The target was 2-amino-4-hydroxy-6-hydroxymethyldihydropteridine pyrophosphokinase from Hyphomicrobiales.

Target sequence: MSAVEIAFSLGSNLGDKAETLRRAVAVLEAAGIARDLVCSPFYATPPWGPVAQDSFVNACAVGVTALDAFAVLRRIKAAEVALGRVEGVRWGPRAIDIDILYRGEDAILSPDLTLPHRHMLERAFVLVPLAHLRPGKVIRGVTVSDAAARADASGVERLPG

Starting minibinder: MRLTPAERLERRRELARKAADRMFDRLAKALSGEDPERVERLEAQEAARILFRYGLIDEDPFR

In silico complex, binder last:
């Protein structure tokens, strides 16, 4: 059984946002989702989505997994609930959002999961932190660093530490 | 030999990982063919219990 590289986007807009991201990285390992995770710097980013929200703290994490993509997705859903995701409010505030960006060279298009992530090449709050970890990774024919350079990073600011 | 706080945390993460792997494997076998939403809810409940037991989250949201 070979492990493959896997990358995640992490975001929080409630409570102690940075602590929530640090805890999410620990939970990803403890729930058996991934190992040897390296986390990017944290970034303060503007709110997004249809509901008014506070600013986000975003980061990416890269590690390895021996799980298939759907097994990873199932465990992520469990981890988000354990970390305090609020049920029942569509598009509402959440303690943590965890998205899979890519897993190895998987190309998946399904109702429940698209890999590489459907919107990652359009999101500076993903591309900027991911470029610190994997600037040369090619996603749909574009390197992460090139996509990050072209993205509108207005309001994306690296946090200390 | 005394463990540092970081080493104690790493040990708890490893124990939690092993417990989580066993739990997910057990539920996949026992709930094969069940309603996916019911399976997802049960997996979340058990994952939260494990993470709380090993100190990875401060409260079990399902208790």
């Amino acid at each position: 059984m070979s492990a493959v590289e896997i990358a995640f986007s992490l975001g929080s807009n409630l409570g102690d946002k940075a602590e929530t991201l640090r805890r999410a990285v620990a939970v990803l390992e403890a729930a058996g989702i991934a190992r040897d995770l390296v986390c990017s710097p944290f970034y303060a980013t503007p709110p997004w989505g249809p509901v008014a929200q506070d600013s986000f703290v975003n980061a990416c994490a890269v590690g390895v997994t021996a799980l298939d993509a759907f097994a990873v997705l199932r465990r992520i859903k469990a981890a988000e609930v354990a970390l305090g995701r609020v049920e029942g409010v569509r598009w509402g505030p959440r303690a943590i959002d965890i998205d899979i960006l890519y897993r190895g060279e998987d190309a998946i298009l399904s109702p429940d999961l698209t890999l590489p992530h459907r919107h990652m090449l359009e999101r500076a709050f993903v591309l900027v932190p991911l470029a610190h970890l994997r600037p040369g990774k090619v996603i749909r024919g574009v390197t992460v660093s090139d996509a990050a350079a072209r993205a509108d990073a207005s309001g994306v600011e690296r946090l200390p530490g | 030999m005394r463990l540092t706080p970081a080493e104690r945390l790493e040990r708890r993460r490893e124990l939690a990982r092993k417990a989580a792997d066993r739990m997910f494997d057990r539920l996949a076998k026992a709930l094969s063919g069940e309603d996916p939403e019911r399976v997802e809810r049960l997996e979340a409940q058990e994952a939260a219990r494990i993470l709380f037991r090993y100190g990875l989250i401060d409260e079990d949201p399902f208790r």

All structures and effects on binding described here were computed, and none was measured.

I57E was predicted to make the binder less sticky toward the target. The binder's I57, in the loop after helix 2, had rested against A82 on a target helix. The mutant could not be placed reliably, so its contacts were unknown, but a carboxylate was probably a poor partner for alanine's methyl group.

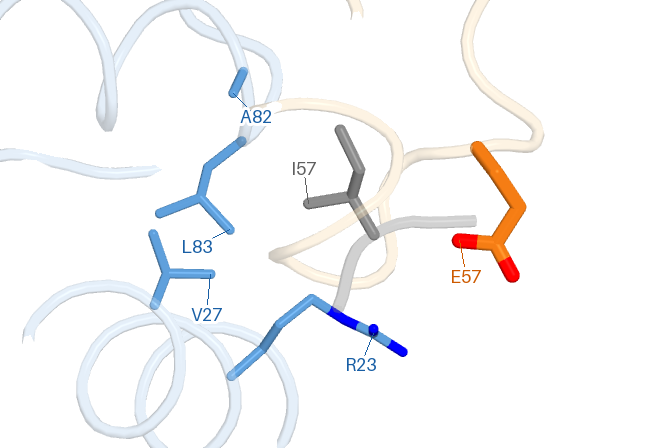
I57E laid onto the earlier design's pose, with the old side chain in gray, the new one in orange and target residues R23, V27, A82 and L83 in blue. The close-ups each come from a single predicted structure, whose polar contacts are dashed; only those that persist from model to model count as bonds in the text.

The E40R mutant was predicted to bind less strongly than the working design, which was still the starting sequence. E40, on binder helix 2, had formed a salt bridge with the target's K77. Arginine may have been too large or unfavorably charged for that spot, though the mutant's pose was too uncertain to tell.

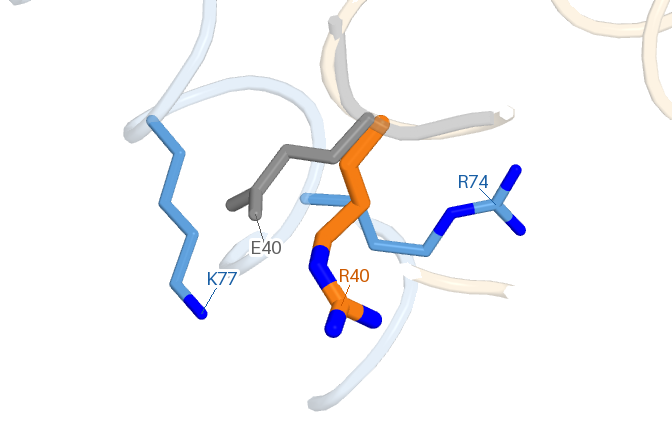
E40R laid onto the earlier design's pose, with target residues R74 and K77.

With E40I in place, the binder was expected to hold the target less well. Isoleucine could not pair with the charge of K77 and put a branched, nonpolar group beside it. No dependable pose emerged to show whether either difference mattered.

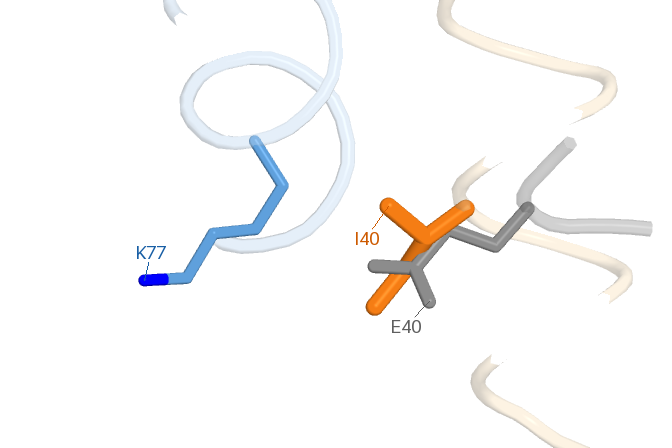
Close-up of E40I with target residue K77.

F62M lowered the binder's predicted grip on the target. F62, near the binder's C-terminus, had lain against the target's V81. The mutant's placement was uncertain, but since methionine is also hydrophobic, the result suggested that the ring's breadth or rigidity was useful.

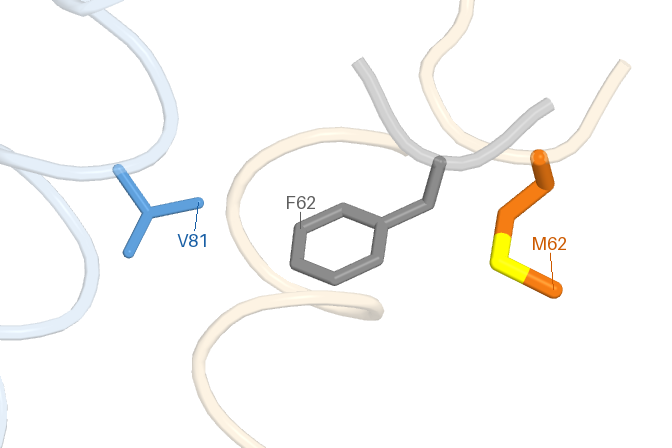
Close-up of F62M with target residue V81.

For A16I, modelled binding was weaker than for the working design. A16, on binder helix 1, had met the target's A30, and two alanines let helices approach closely. Isoleucine may have been too bulky for that gap, although no trustworthy pose was available to confirm it.

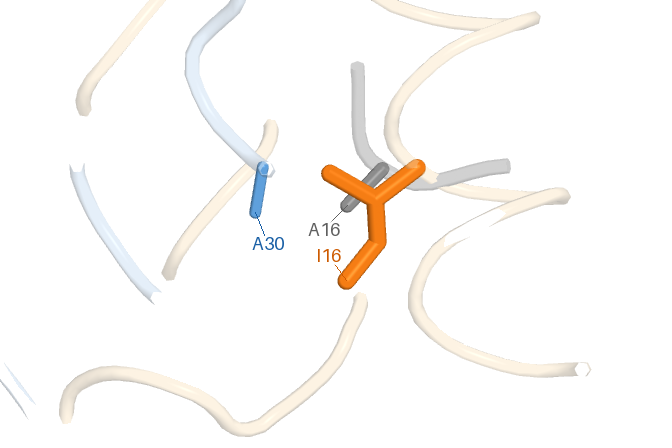
Close-up of A16I with target residue A30.

With I57M, the binder was predicted to bind worse. Methionine kept the position facing the target's A82 nonpolar, yet the complex could not be modelled with confidence. Hydrophobicity alone was apparently insufficient, and isoleucine's compact, branched shape may have mattered too.

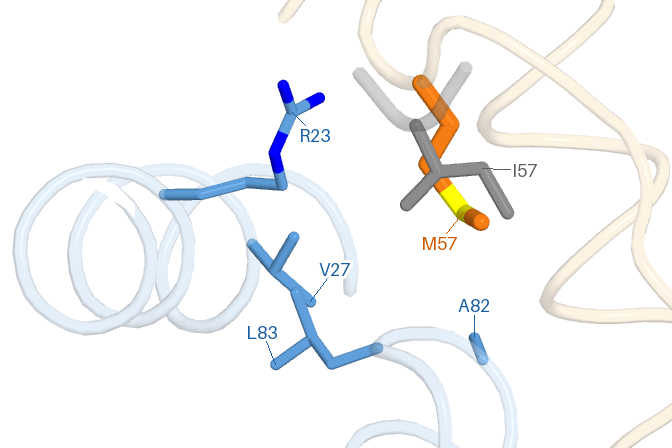
Close-up of I57M with target residues R23, V27, A82 and L83.

I57D left the binder less sticky in the prediction. Like glutamate, aspartate put a charge where isoleucine had touched the target's A82, and again the pose was unresolved. Taken together, the mutations here pointed to a preference for both the shape and the nonpolar character of isoleucine, and I57 stayed.

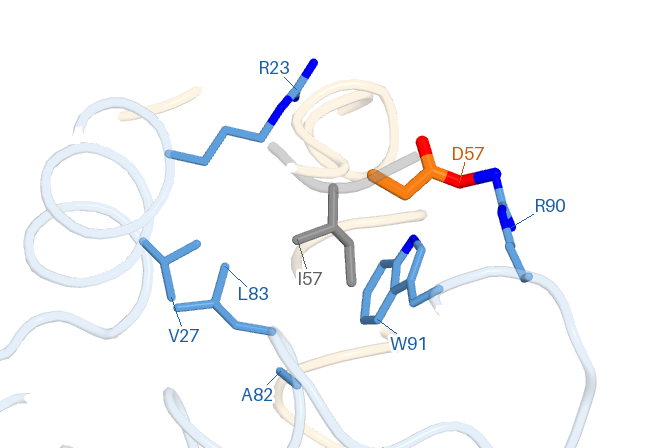
Close-up of I57D with target residues including R23, V27, A82 and L83.

The F24Y mutant was computed to bind more strongly than the working design and took its place. On binder helix 1, both the old ring and the new one lay against the target's R75. Aromatic rings pair well with arginine, and tyrosine's hydroxyl may have suited these polar surroundings, but no new hydrogen bond appeared to explain the gain.

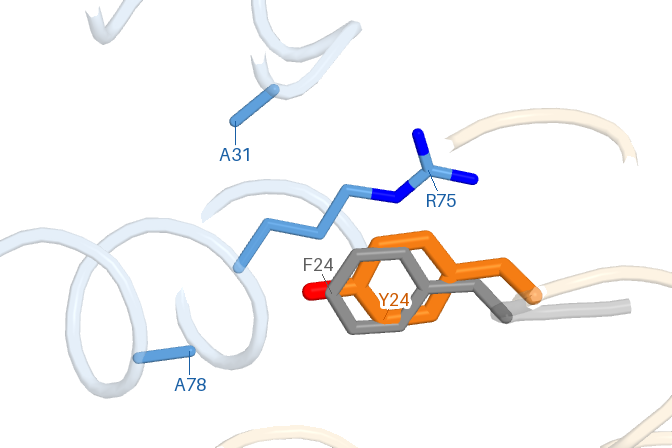
Close-up of F24Y with target residues A31, R75 and A78.

With A20M added, the binder was expected to bind better, and the mutation was carried forward alongside F24Y. Position 20, a turn earlier on helix 1, contacted the target's A31 both before and after. The longer, flexible methionine presumably filled space that alanine had left empty and buried more nonpolar surface.

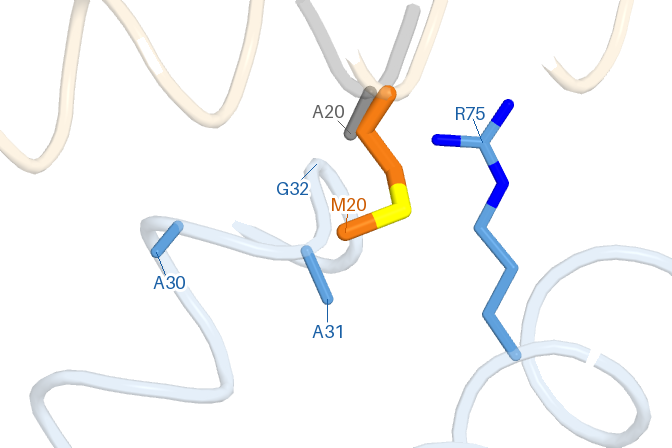
Close-up of A20M with target residues A30, A31, G32 and R75.

E40L made the binder far less sticky in the model. In this working design E40 only grazed the target's K77, whereas leucine pressed against it, and the binder's R13 lost its contact with the target's A30. Extra bulk at position 40 may have shifted the binder at the expense of helix 1, a reading compatible with the arginine and isoleucine results.

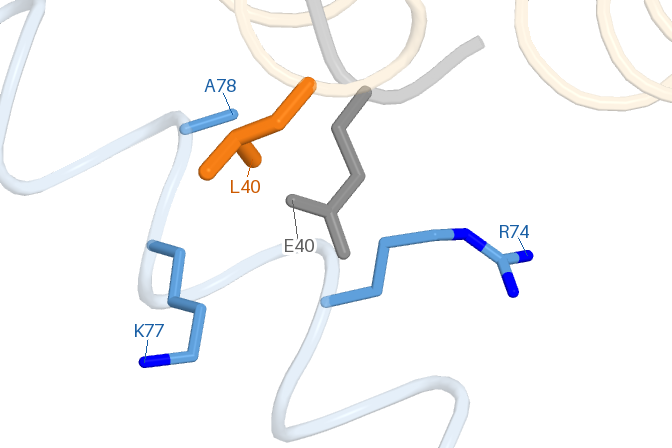
Close-up of E40L with target residues R74, K77 and A78.

The A44G mutant was predicted to bind much less strongly than the working design. A44, on binder helix 2, had sat against the target's A78, while glycine only brushed A78 and V81. The binder's P61 also came away from the target's A82. Removing the methyl group probably left a gap in a snug interface, and glycine may have loosened the helix as well.

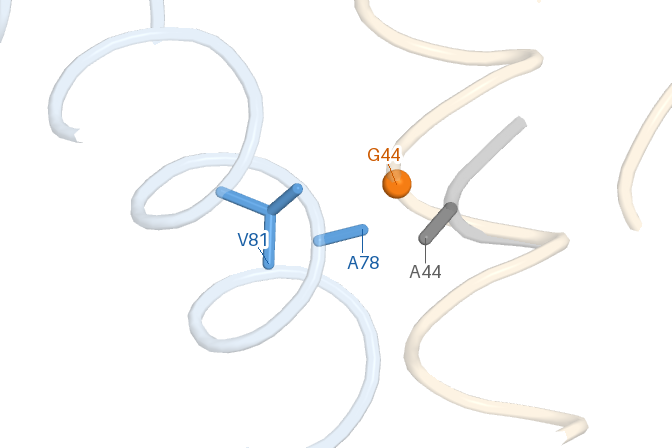
Close-up of A44G with target residues A78 and V81.

With R13K in place, predicted binding was far better, and this mutant became the working design. On binder helix 1, lysine did what arginine had done, lying across the target's A26 and A30 and forming a salt bridge with E29. Its slimmer tip may have fitted more easily, but the unchanged contacts did not explain so large a gain.

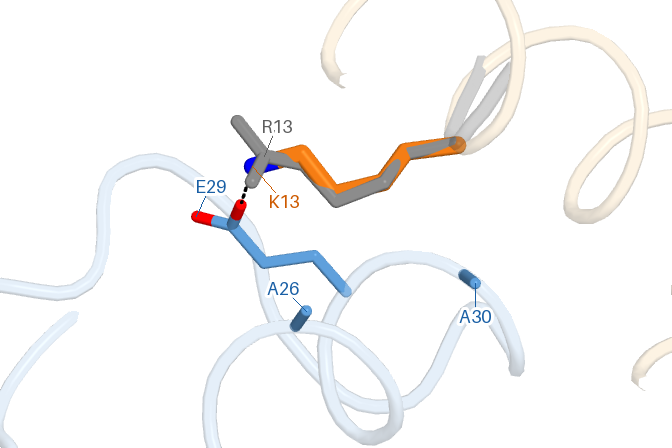
Close-up of R13K with target residues A26, E29 and A30.

K13G sharply reduced the binder's computed stickiness. Glycine gave up the salt bridge to the target's E29 and the contact with A26, and it scarcely reached A30. The binder's A16 also lost touch with A30, and R17 lost its backbone hydrogen bond to that residue.

New contacts formed from the binder's L9, R17 and E40 to the target's A26, A30 and R74, respectively, and the binder's E10 no longer sat near the like-charged E29, but these changes did not compensate. A long, positively charged side chain at position 13 seemed to help hold helix 1 in position.

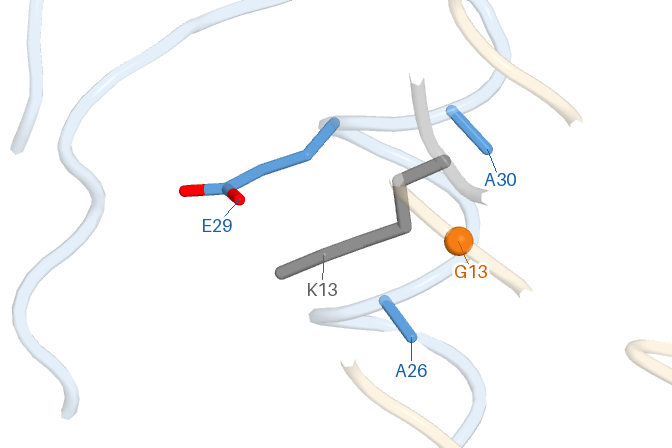
Close-up of K13G with target residues A26, E29 and A30.

For the A16V mutant, predicted binding fell far below that of the working design. Valine still met the target's A30, as alanine had, but the neighboring binder residue R17 lost its contact with the target's G32. As with isoleucine, a side chain branched close to the backbone probably held helix 1 away from the target, and such residues also favor helices less than alanine does.

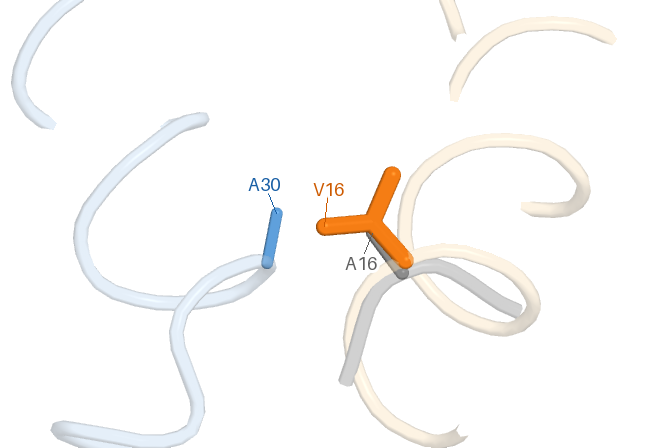
Close-up of A16V with target residue A30.

With A48Y, the binder was expected to bind much worse. A48, on binder helix 2, had made only glancing contact with the target's A82. Tyrosine reached the target's A31, A78, A79 and A82 and hydrogen-bonded to the backbone at R75 and A79. These added contacts did not account for the loss, though wedging a large ring between target helices may have strained the overall fit.

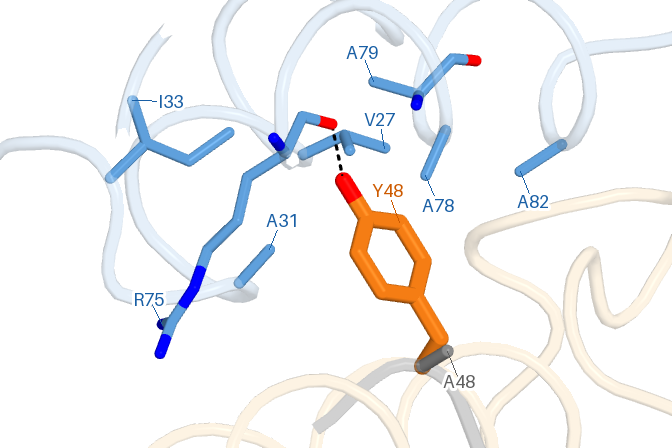
A48Y with the old binder laid onto the new pose, showing target residues including A31, R75, A78, A79 and A82.

E40A left the binder about as sticky as before in the prediction, and the working design kept E40. The glutamate had formed a salt bridge with the target's K77 in this design, while alanine made no consistent contact. The bridge therefore seemed dispensable, and the losses with arginine, isoleucine and leucine more likely came from what those side chains introduced, although they were tried in earlier designs.

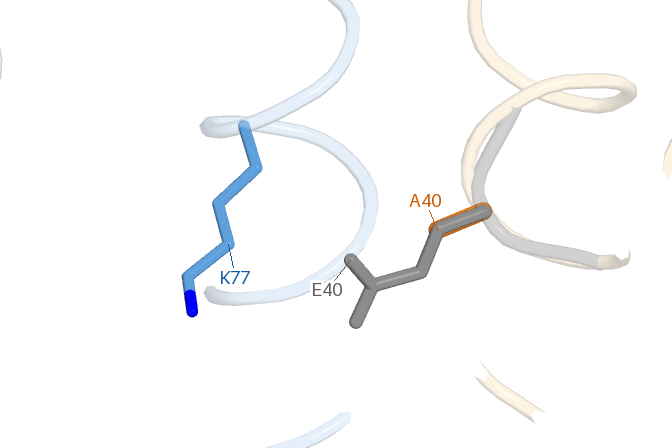
Close-up of E40A with target residue K77.

The best design overall carried R13K+A20M+F24Y, all on helix 1. It was predicted to bind far better than the starting design, and its interface was modelled with confidence.

Final sequence: MRLTPAERLERRKELARKAMDRMYDRLAKALSGEDPERVERLEAQEAARILFRYGLIDEDPFR

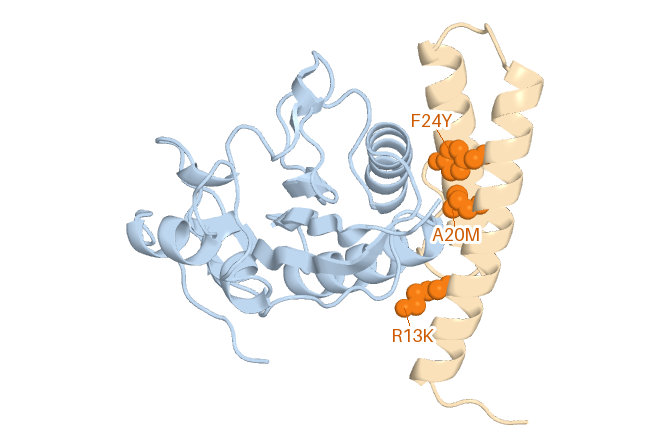
The whole final complex, with the target in pale blue, the binder in pale orange and the side chains that differ from the start as orange spheres.

The predictions favored a binder that fitted closely against the target's alanine-rich helical surface, with charged residues around it. On binder helix 1, they favored lysine at position 13 to span the target's A26 and A30 and pair with E29, methionine at 20 against A31, and tyrosine at 24 against R75. Alanine was preferred at binder positions 16, 44 and 48, facing the target's A30, A78 and A82. In the binder's closing loop, isoleucine at 57 and phenylalanine at 62 were the preferred partners for the target's A82 and V81.

The binder's D21, E43 and D58 formed salt bridges with the target's R75, R74 and R23, and its L51 and L56 covered the target's V27 and A30. None of these was mutated, so their importance remained open. Binder position 40 accepted either glutamate or alanine.

The predictions argued against glycine at binder positions 13 and 44, branched side chains at 16, a large ring at 48, acids at 57, methionine at 57 or 62, and arginine or bulky nonpolar residues at 40. They favored modest changes that kept existing contacts, and added bulk helped only where the interface appeared to have room for it.